User: The target is phosphopantetheine adenylyltransferase from Bacillota.

Target sequence: MKKAIFPGSFDPITNGHLDIITRASHLFDEVIVVILENSEKRSAFTLEERLQFMKAACAKLANVRIDHDTCLTVEYARKHGASAIIRGVRSVKDYEYERDIASINQHMAEDIETILLFASPSQSFVSSTIIREMVRYGQDISAFVNDEVRKACVQRLKDEEGK

Starting minibinder: SLSRRLKKFMKEILLKMIGKFFGDEISDSDIEEVFDDVMGDDDDEDLEELKSKFSKVLRRLREKADDKDQFEKLARPLEYVIGSQLNN

A model of the two together, with the target as the first chain:
Amino acid sequence: MKKAIFPGSFDPITNGHLDIITRASHLFDEVIVVILENSEKRSAFTLEERLQFMKAACAKLANVRIDHDTCLTVEYARKHGASAIIRGVRSVKDYEYERDIASINQHMAEDIETILLFASPSQSFVSSTIIREMVRYGQDISAFVNDEVRKACVQRLKDEEGK
Amino acid sequence: SLSRRLKKFMKEILLKMIGKFFGDEISDSDIEEVFDDVMGDDDDEDLEELKSKFSKVLRRLREKADDKDQFEKLARPLEYVIGSQLNN
């Protein structure tokens, strides 16, 4: 049984994330999409909100599981018997960063591969951070997130403005 | 604590990678001494503080390497691996 993990903050999950998850789900027997709470970094959405968005977005993918934990990425992979870490790449800068990490990880754990999947052109300029900025400036994000996430982003902006 | 677990991983990766590529110049004892001195006994650092301390450890270990340019080629990926554990 070949398992892969796809770690990220998913704040929120985007159509770019879902594209990568879907493509990975065709390559592995199971894909675990996981939030690892390893920092005190403030997120735009709570852990529960992010998990709910992820579950809804991935609901039609039978071999995708949503999880969270408070351990390091390498610890999580070993704990769950994963043979691969999936990362999405949107740019040359992303590639160089992930290449260097993968090189070190190869030396640290030869039985865990890093697999890079390149974002489609339509999703290559979009991150969760850019999505949140687009909402702040009143821009339509419908092309980049599902409707549940879109509504939540707009509501979060309204909540911040009503402070 | 997350600080303690990340520090453990930081030391582990330094011992393995610097030992592999610079073991003739930088001993495990050197690595542990520098690491413990920089990190101290704190266990409540935030992630930015931990990244800064890790860079400081690397800068001090660099001074023990014969080929400092070659050391820098290893140091950059090591910093990236630490950052990757933060789930950005």

Reply: All structures and binding outcomes here come from computation, not from measurement.

User: What does the first trial, histidine in place of the binder's Pro77, do?

Reply: It is predicted to bind far worse. Pro77, in the binder's fourth helix, rests against the target's Asp100 and Ile104. The variant has no reliable pose, perhaps because histidine is too bulky there.

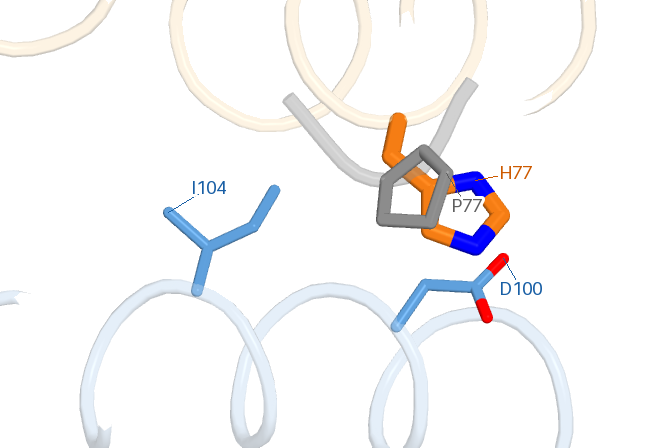
Histidine in place of Pro77 near target Asp100 and Ile104, with the old side chain gray, the new orange and target residues blue. Each close-up shows one of several predicted models, with close polar atoms joined by dashes; a bond that most other predictions lack is treated as absent in the text.

User: And methionine in place of Gln85, in the same helix?

Reply: Predicted binding is much weaker. Gln85 touches the target's Leu72 and hydrogen-bonds to the backbone of its Thr73. Methionine's side chain cannot make that bond, which may explain why no convincing complex emerges.

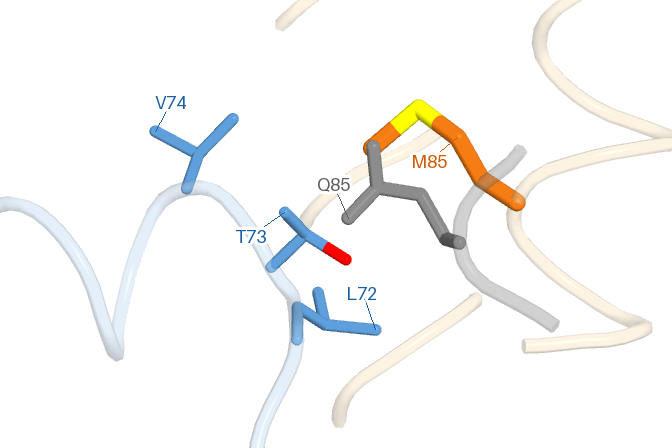
Methionine in place of Gln85, overlaid on the earlier pose, near target Leu72, Thr73 and Val74.

User: What about phenylalanine in place of Arg5, with tryptophan in place of Leu78?

Reply: Predicted affinity is far lower, with no dependable pose. Arg5, in the first helix, hydrogen-bonds to the target's Thr70 backbone, and Leu78 lies against target Ile104. Either losing that bond or crowding Ile104 could be responsible.

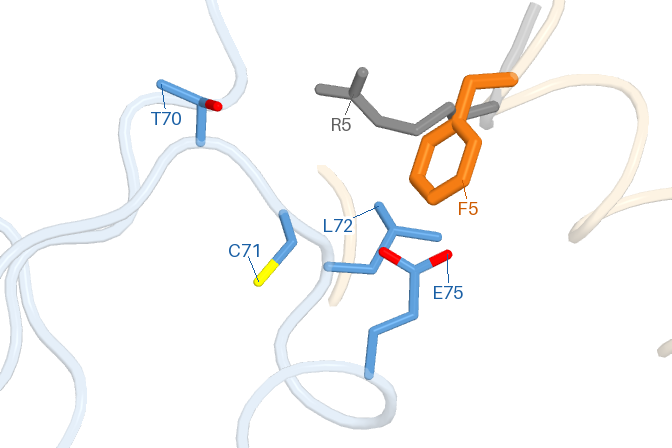
Phenylalanine in place of Arg5, overlaid on the earlier pose, near target Thr70, Leu72 and Glu75.

User: Methionine in place of Ile13?

Reply: This is predicted to strengthen binding, and the variant becomes the incumbent, the best design so far. Both side chains reach from the first helix to the target's Ile104 and Met108, but flexible methionine may fit that nonpolar patch more closely. The binder's Arg5 also gains a salt bridge with target Glu75, while its Leu2 and Leu47 lose contacts.

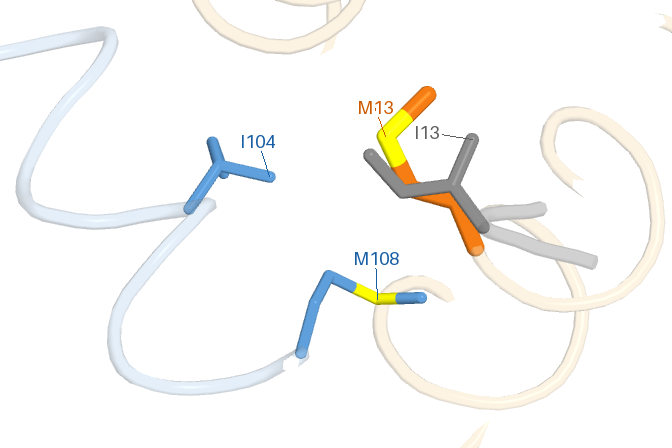
Methionine in place of Ile13, near target Ile104 and Met108.

User: Threonine in place of Asp46, plus alanine in place of Pro77?

Reply: The pair is predicted to bind far better, and both replacements enter the incumbent. Loop residue Asp46 had no lasting target contact, whereas threonine meets target Glu40, plausibly helped by removing a like charge. Ala77 keeps target Ile104 but leaves Asp100; it is small and should suit a helix better than proline. The binder's Leu2 and Met17 gain packing, though its Lys20 loses a hydrogen bond. Neither replacement can be credited alone.

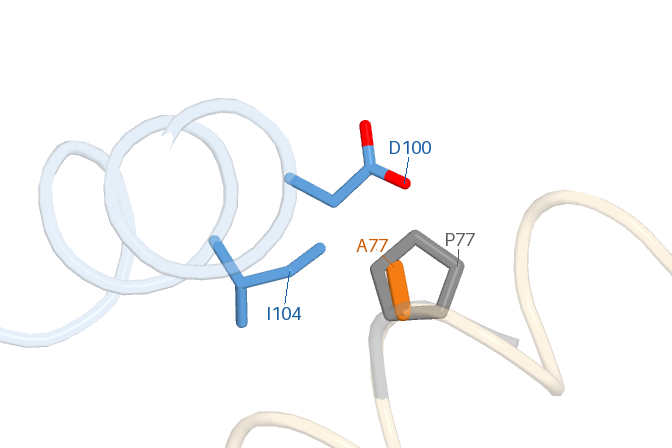
Alanine in place of Pro77, near target Asp100 and Ile104.

User: Tyrosine in place of Phe9, and glutamate in place of Gln85?

Reply: Predicted affinity is higher, so both are carried forward. Tyr9 keeps phenylalanine's contact with target Leu72 and also reaches Met108. Glu85 gives up glutamine's contacts with target Val74 but still hydrogen-bonds to Thr73, and its backbone bonds to Asn38. Binder Ala77 now touches target Asp100 too. The benefit could come from either replacement.

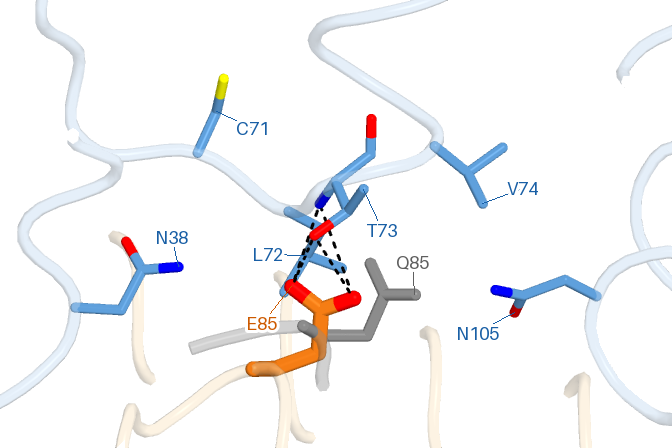
Glutamate in place of Gln85, near target Asn38, Leu72, Thr73 and Val74.

User: How about alanine in place of Val81, with tryptophan in place of Ser84?

Reply: That is predicted to weaken binding. Val81 covers the target's Ile101 and Ile104, while alanine reaches only Ile104. Ser84 merely grazes target Tyr97 and Ile101; tryptophan presses against Pro7, Arg87 and Ile101. Its added reach may not repay the lost packing, or its bulk may itself be costly.

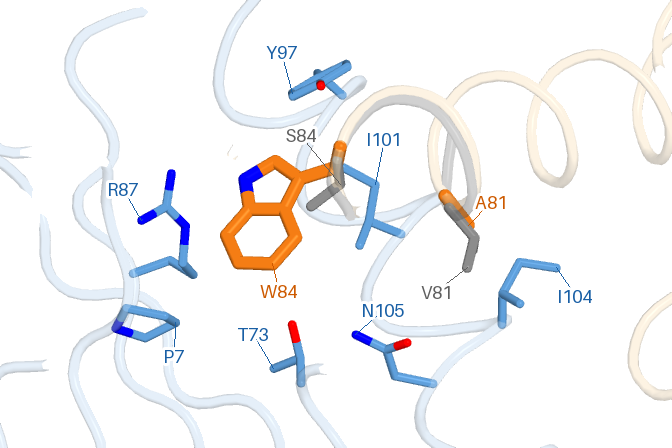
Tryptophan in place of Ser84 and alanine in place of Val81, near target Pro7, Arg87, Ile101 and Ile104.

User: Valine in place of Leu47?

Reply: The variant is predicted to bind worse. This third-helix residue trades contact with the target's Asn38 for Ser39. Valine's shorter, branched shape may fit less well against that loop or within the helix.

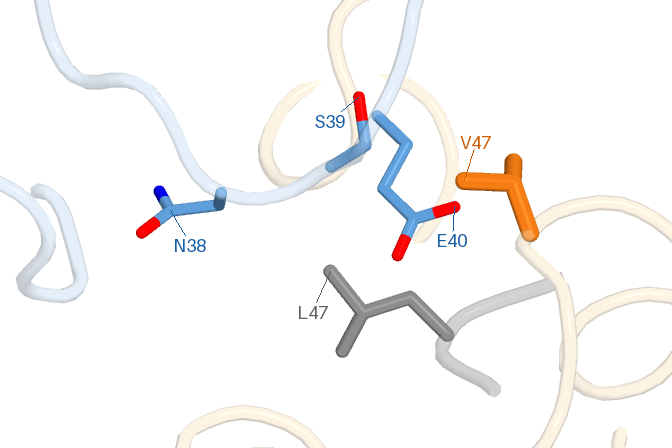
Valine in place of Leu47, near target Asn38, Ser39 and Glu40.

User: Threonine in place of Val34, and histidine in place of Tyr80?

Reply: Predicted binding is about the same, so the incumbent stays. Position 34, in the second helix, makes no steady target contact either way. His80 keeps tyrosine's packing against target Tyr97, Asp100 and Ile101 and adds a hydrogen bond to Asp100, without evident benefit.

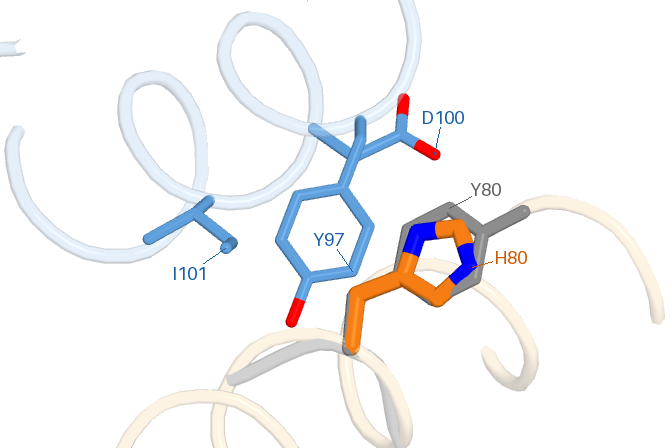
Histidine in place of Tyr80, near target Tyr97, Asp100 and Ile101.

User: Methionine in place of Leu6, again with histidine in place of Tyr80?

Reply: Predicted affinity is lower. Met6 sits more fully against target Leu72 than leucine did, and His80 behaves as before, but the salt bridge from binder Arg5 to target Glu75 disappears, as does Leu47's contact with target Asn38. Methionine may be disturbing its neighbor Arg5.

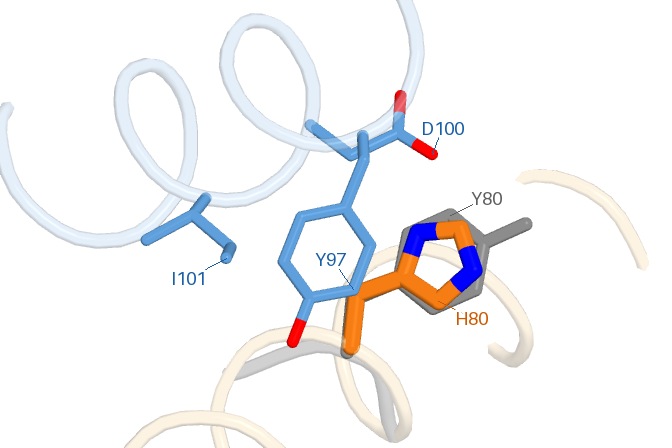
Histidine in place of Tyr80, beside target Tyr97, Asp100 and Ile101.

User: Tyrosine in place of Phe21, with tryptophan in place of Ser84?

Reply: Predicted binding is weaker. Either ring at position 21 only brushes the target's His107. Trp84 again reaches target Pro7, Arg87 and Ile101, now hydrogen-bonding to Thr73 too, while binder Leu47 and Asn87 lose contacts. Both Trp84 variants fare worse, which casts suspicion on it without isolating it.

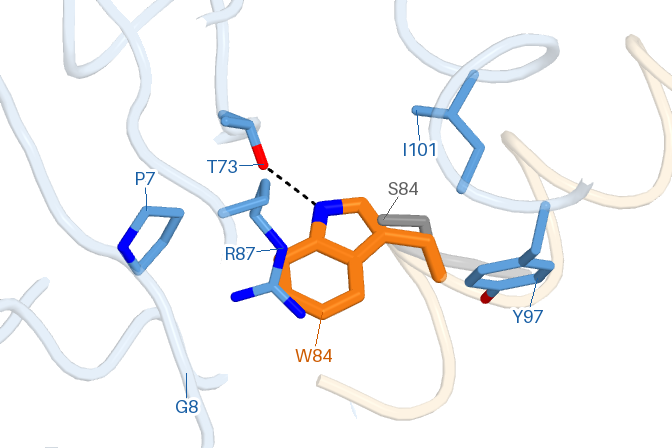
Tryptophan in place of Ser84, near target Pro7, Thr73, Arg87 and Ile101.

User: Glutamine in place of Met17, and phenylalanine in place of Tyr80?

Reply: Together they are predicted to weaken binding greatly, leaving no trustworthy pose. Met17 lies against the target's Ile104 and His107, where a polar amide may fit poorly. Phe80 keeps the ring but loses the hydroxyl near target Asp100, so either could matter.

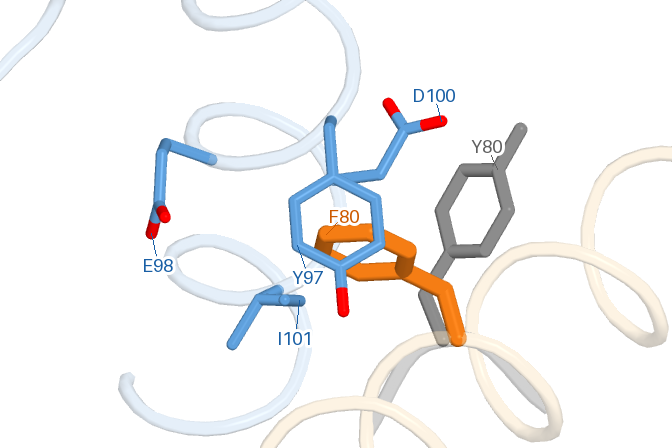
Phenylalanine in place of Tyr80, overlaid on the earlier pose, near target Tyr97, Asp100 and Ile101.

User: Asparagine in place of Leu47, with histidine in place of Tyr80?

Reply: Predicted affinity is essentially unchanged. Asn47 exchanges leucine's packing on target Asn38 for hydrogen bonds with that residue's backbone and with Glu40, while His80 again bonds to target Asp100. Polar contacts may make up for the lost packing in a way valine could not.

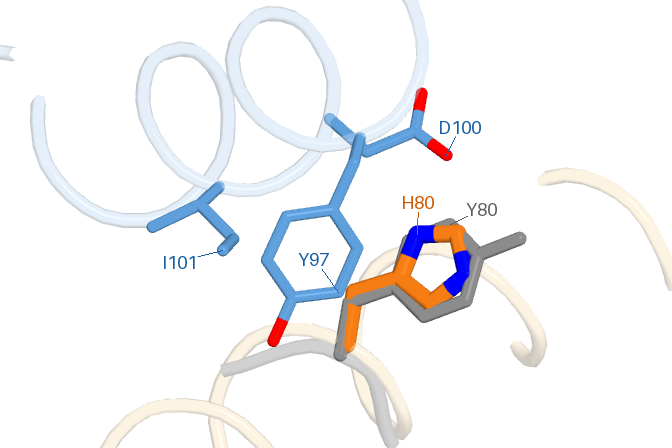
Histidine in place of Tyr80, with target Tyr97, Asp100 and Ile101.

User: Glutamate in place of Leu2, and glutamine in place of Leu78?

Reply: This variant is predicted to bind much worse, and its placement is uncertain. Leu2 nestles against the target's Asn38 and Cys71, and Leu78 against Ile104. Both replacements put polar groups where nonpolar packing was, a likely cost, though their shares are unknown.

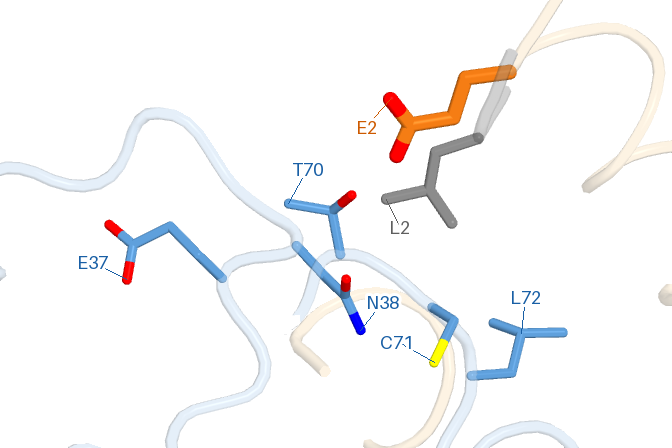
Glutamate in place of Leu2, overlaid on the earlier pose, near target Glu37, Asn38 and Cys71.

User: Histidine in place of Tyr80 by itself?

Reply: Predicted binding hardly changes, and tyrosine stays. Histidine preserves the packing against target Tyr97, Asp100 and Ile101, and its hydrogen bond to Asp100 brings no clear advantage. This points to Met6 as the liability in their earlier pairing.

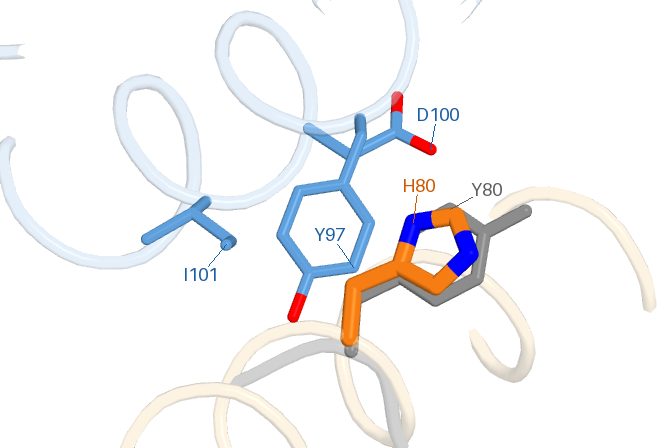
Histidine in place of Tyr80, alongside target Tyr97, Asp100 and Ile101.

User: Arginine in place of Leu74, with phenylalanine in place of Ser84?

Reply: Predicted affinity is much lower, with no credible pose. Leu74 only skims the target's Ile104, and Ser84 its Tyr97 and Ile101, so lost contacts explain little. A charge beside nonpolar surface or crowding at position 84 may be the cause.

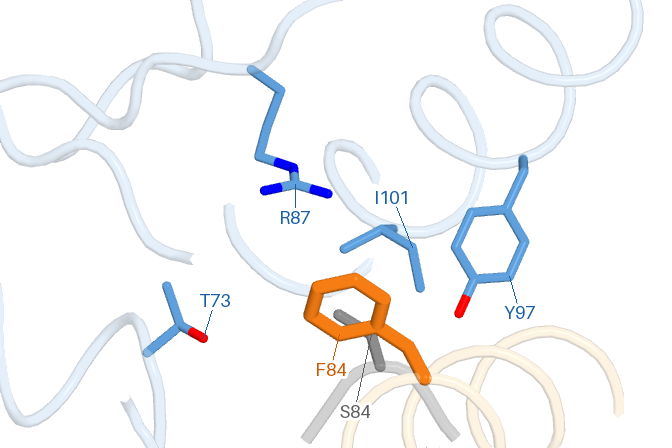
Phenylalanine in place of Ser84, near target Thr73, Arg87, Tyr97 and Ile101.

User: Proline in place of Glu85, and asparagine in place of Leu86?

Reply: Predicted binding is far weaker, and the complex cannot be modelled with confidence. Glu85 hydrogen-bonds to the target's Thr73 and Asn38, and Leu86's backbone to Ser39. Proline removes the polar side chain and may distort the helix end; asparagine's part is unclear.

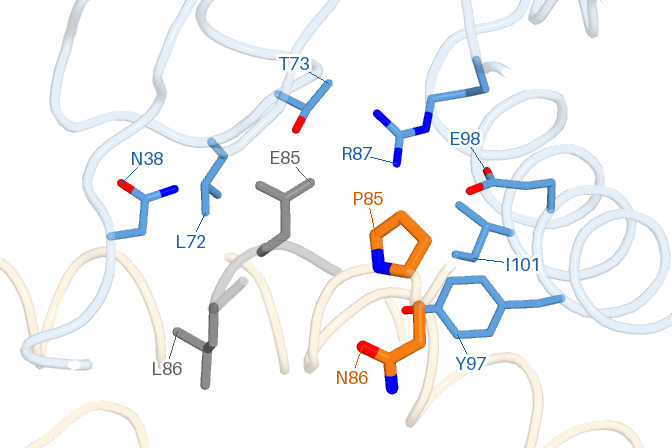
Proline in place of Glu85 and asparagine in place of Leu86, overlaid on the earlier pose, near target Asn38, Leu72 and Thr73.

User: Which design comes out best overall?

Reply: The incumbent carrying Tyr9, Met13, Thr46, Ala77 and Glu85, which has a confidently modelled interface and is predicted to bind far better than the start.

Its sequence: SLSRRLKKYMKEMLLKMIGKFFGDEISDSDIEEVFDDVMGDDDDETLEELKSKFSKVLRRLREKADDKDQFEKLARALEYVIGSELNN

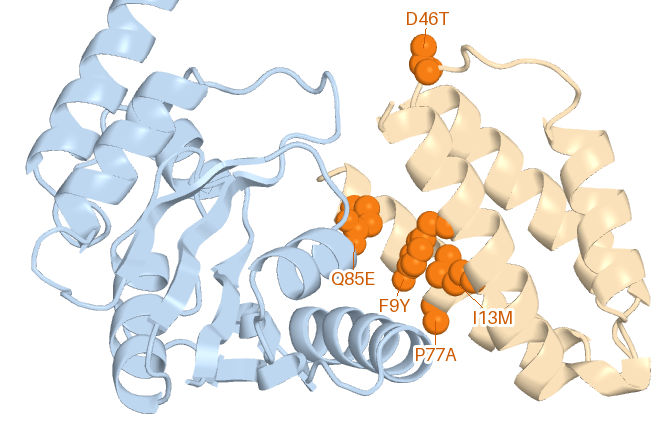
The final complex, with the target pale blue, the binder pale orange and side chains that differ from the start as orange spheres.

User: What does this target want from a binder?

Reply: The predictions favor nonpolar packing from the binder's first and fourth helices. Binder Met13, Met17, Leu78 and Val81 cover the target's helical patch of Ile101, Ile104 and Met108, while Tyr9 spans target Leu72 and Met108 and Leu2 meets Asn38 and Cys71. Binder position 77 seems to suit a small residue, position 80 takes tyrosine or histidine, and position 47 leucine or asparagine.

Around that packing, the favored design has polar anchors: Arg5 to target Thr70 and Glu75, Lys16 and Lys20 to target His107, and Glu85 to target Thr73.

The predictions argue against histidine at 77, methionine at 85, valine at 47 and probably methionine at 6. Less certainly, since these came in pairs, they discourage large rings at 84, proline at 85 and polar replacements at 2, 17, 74 or 78. Extra contacts alone do not ensure stronger predicted binding.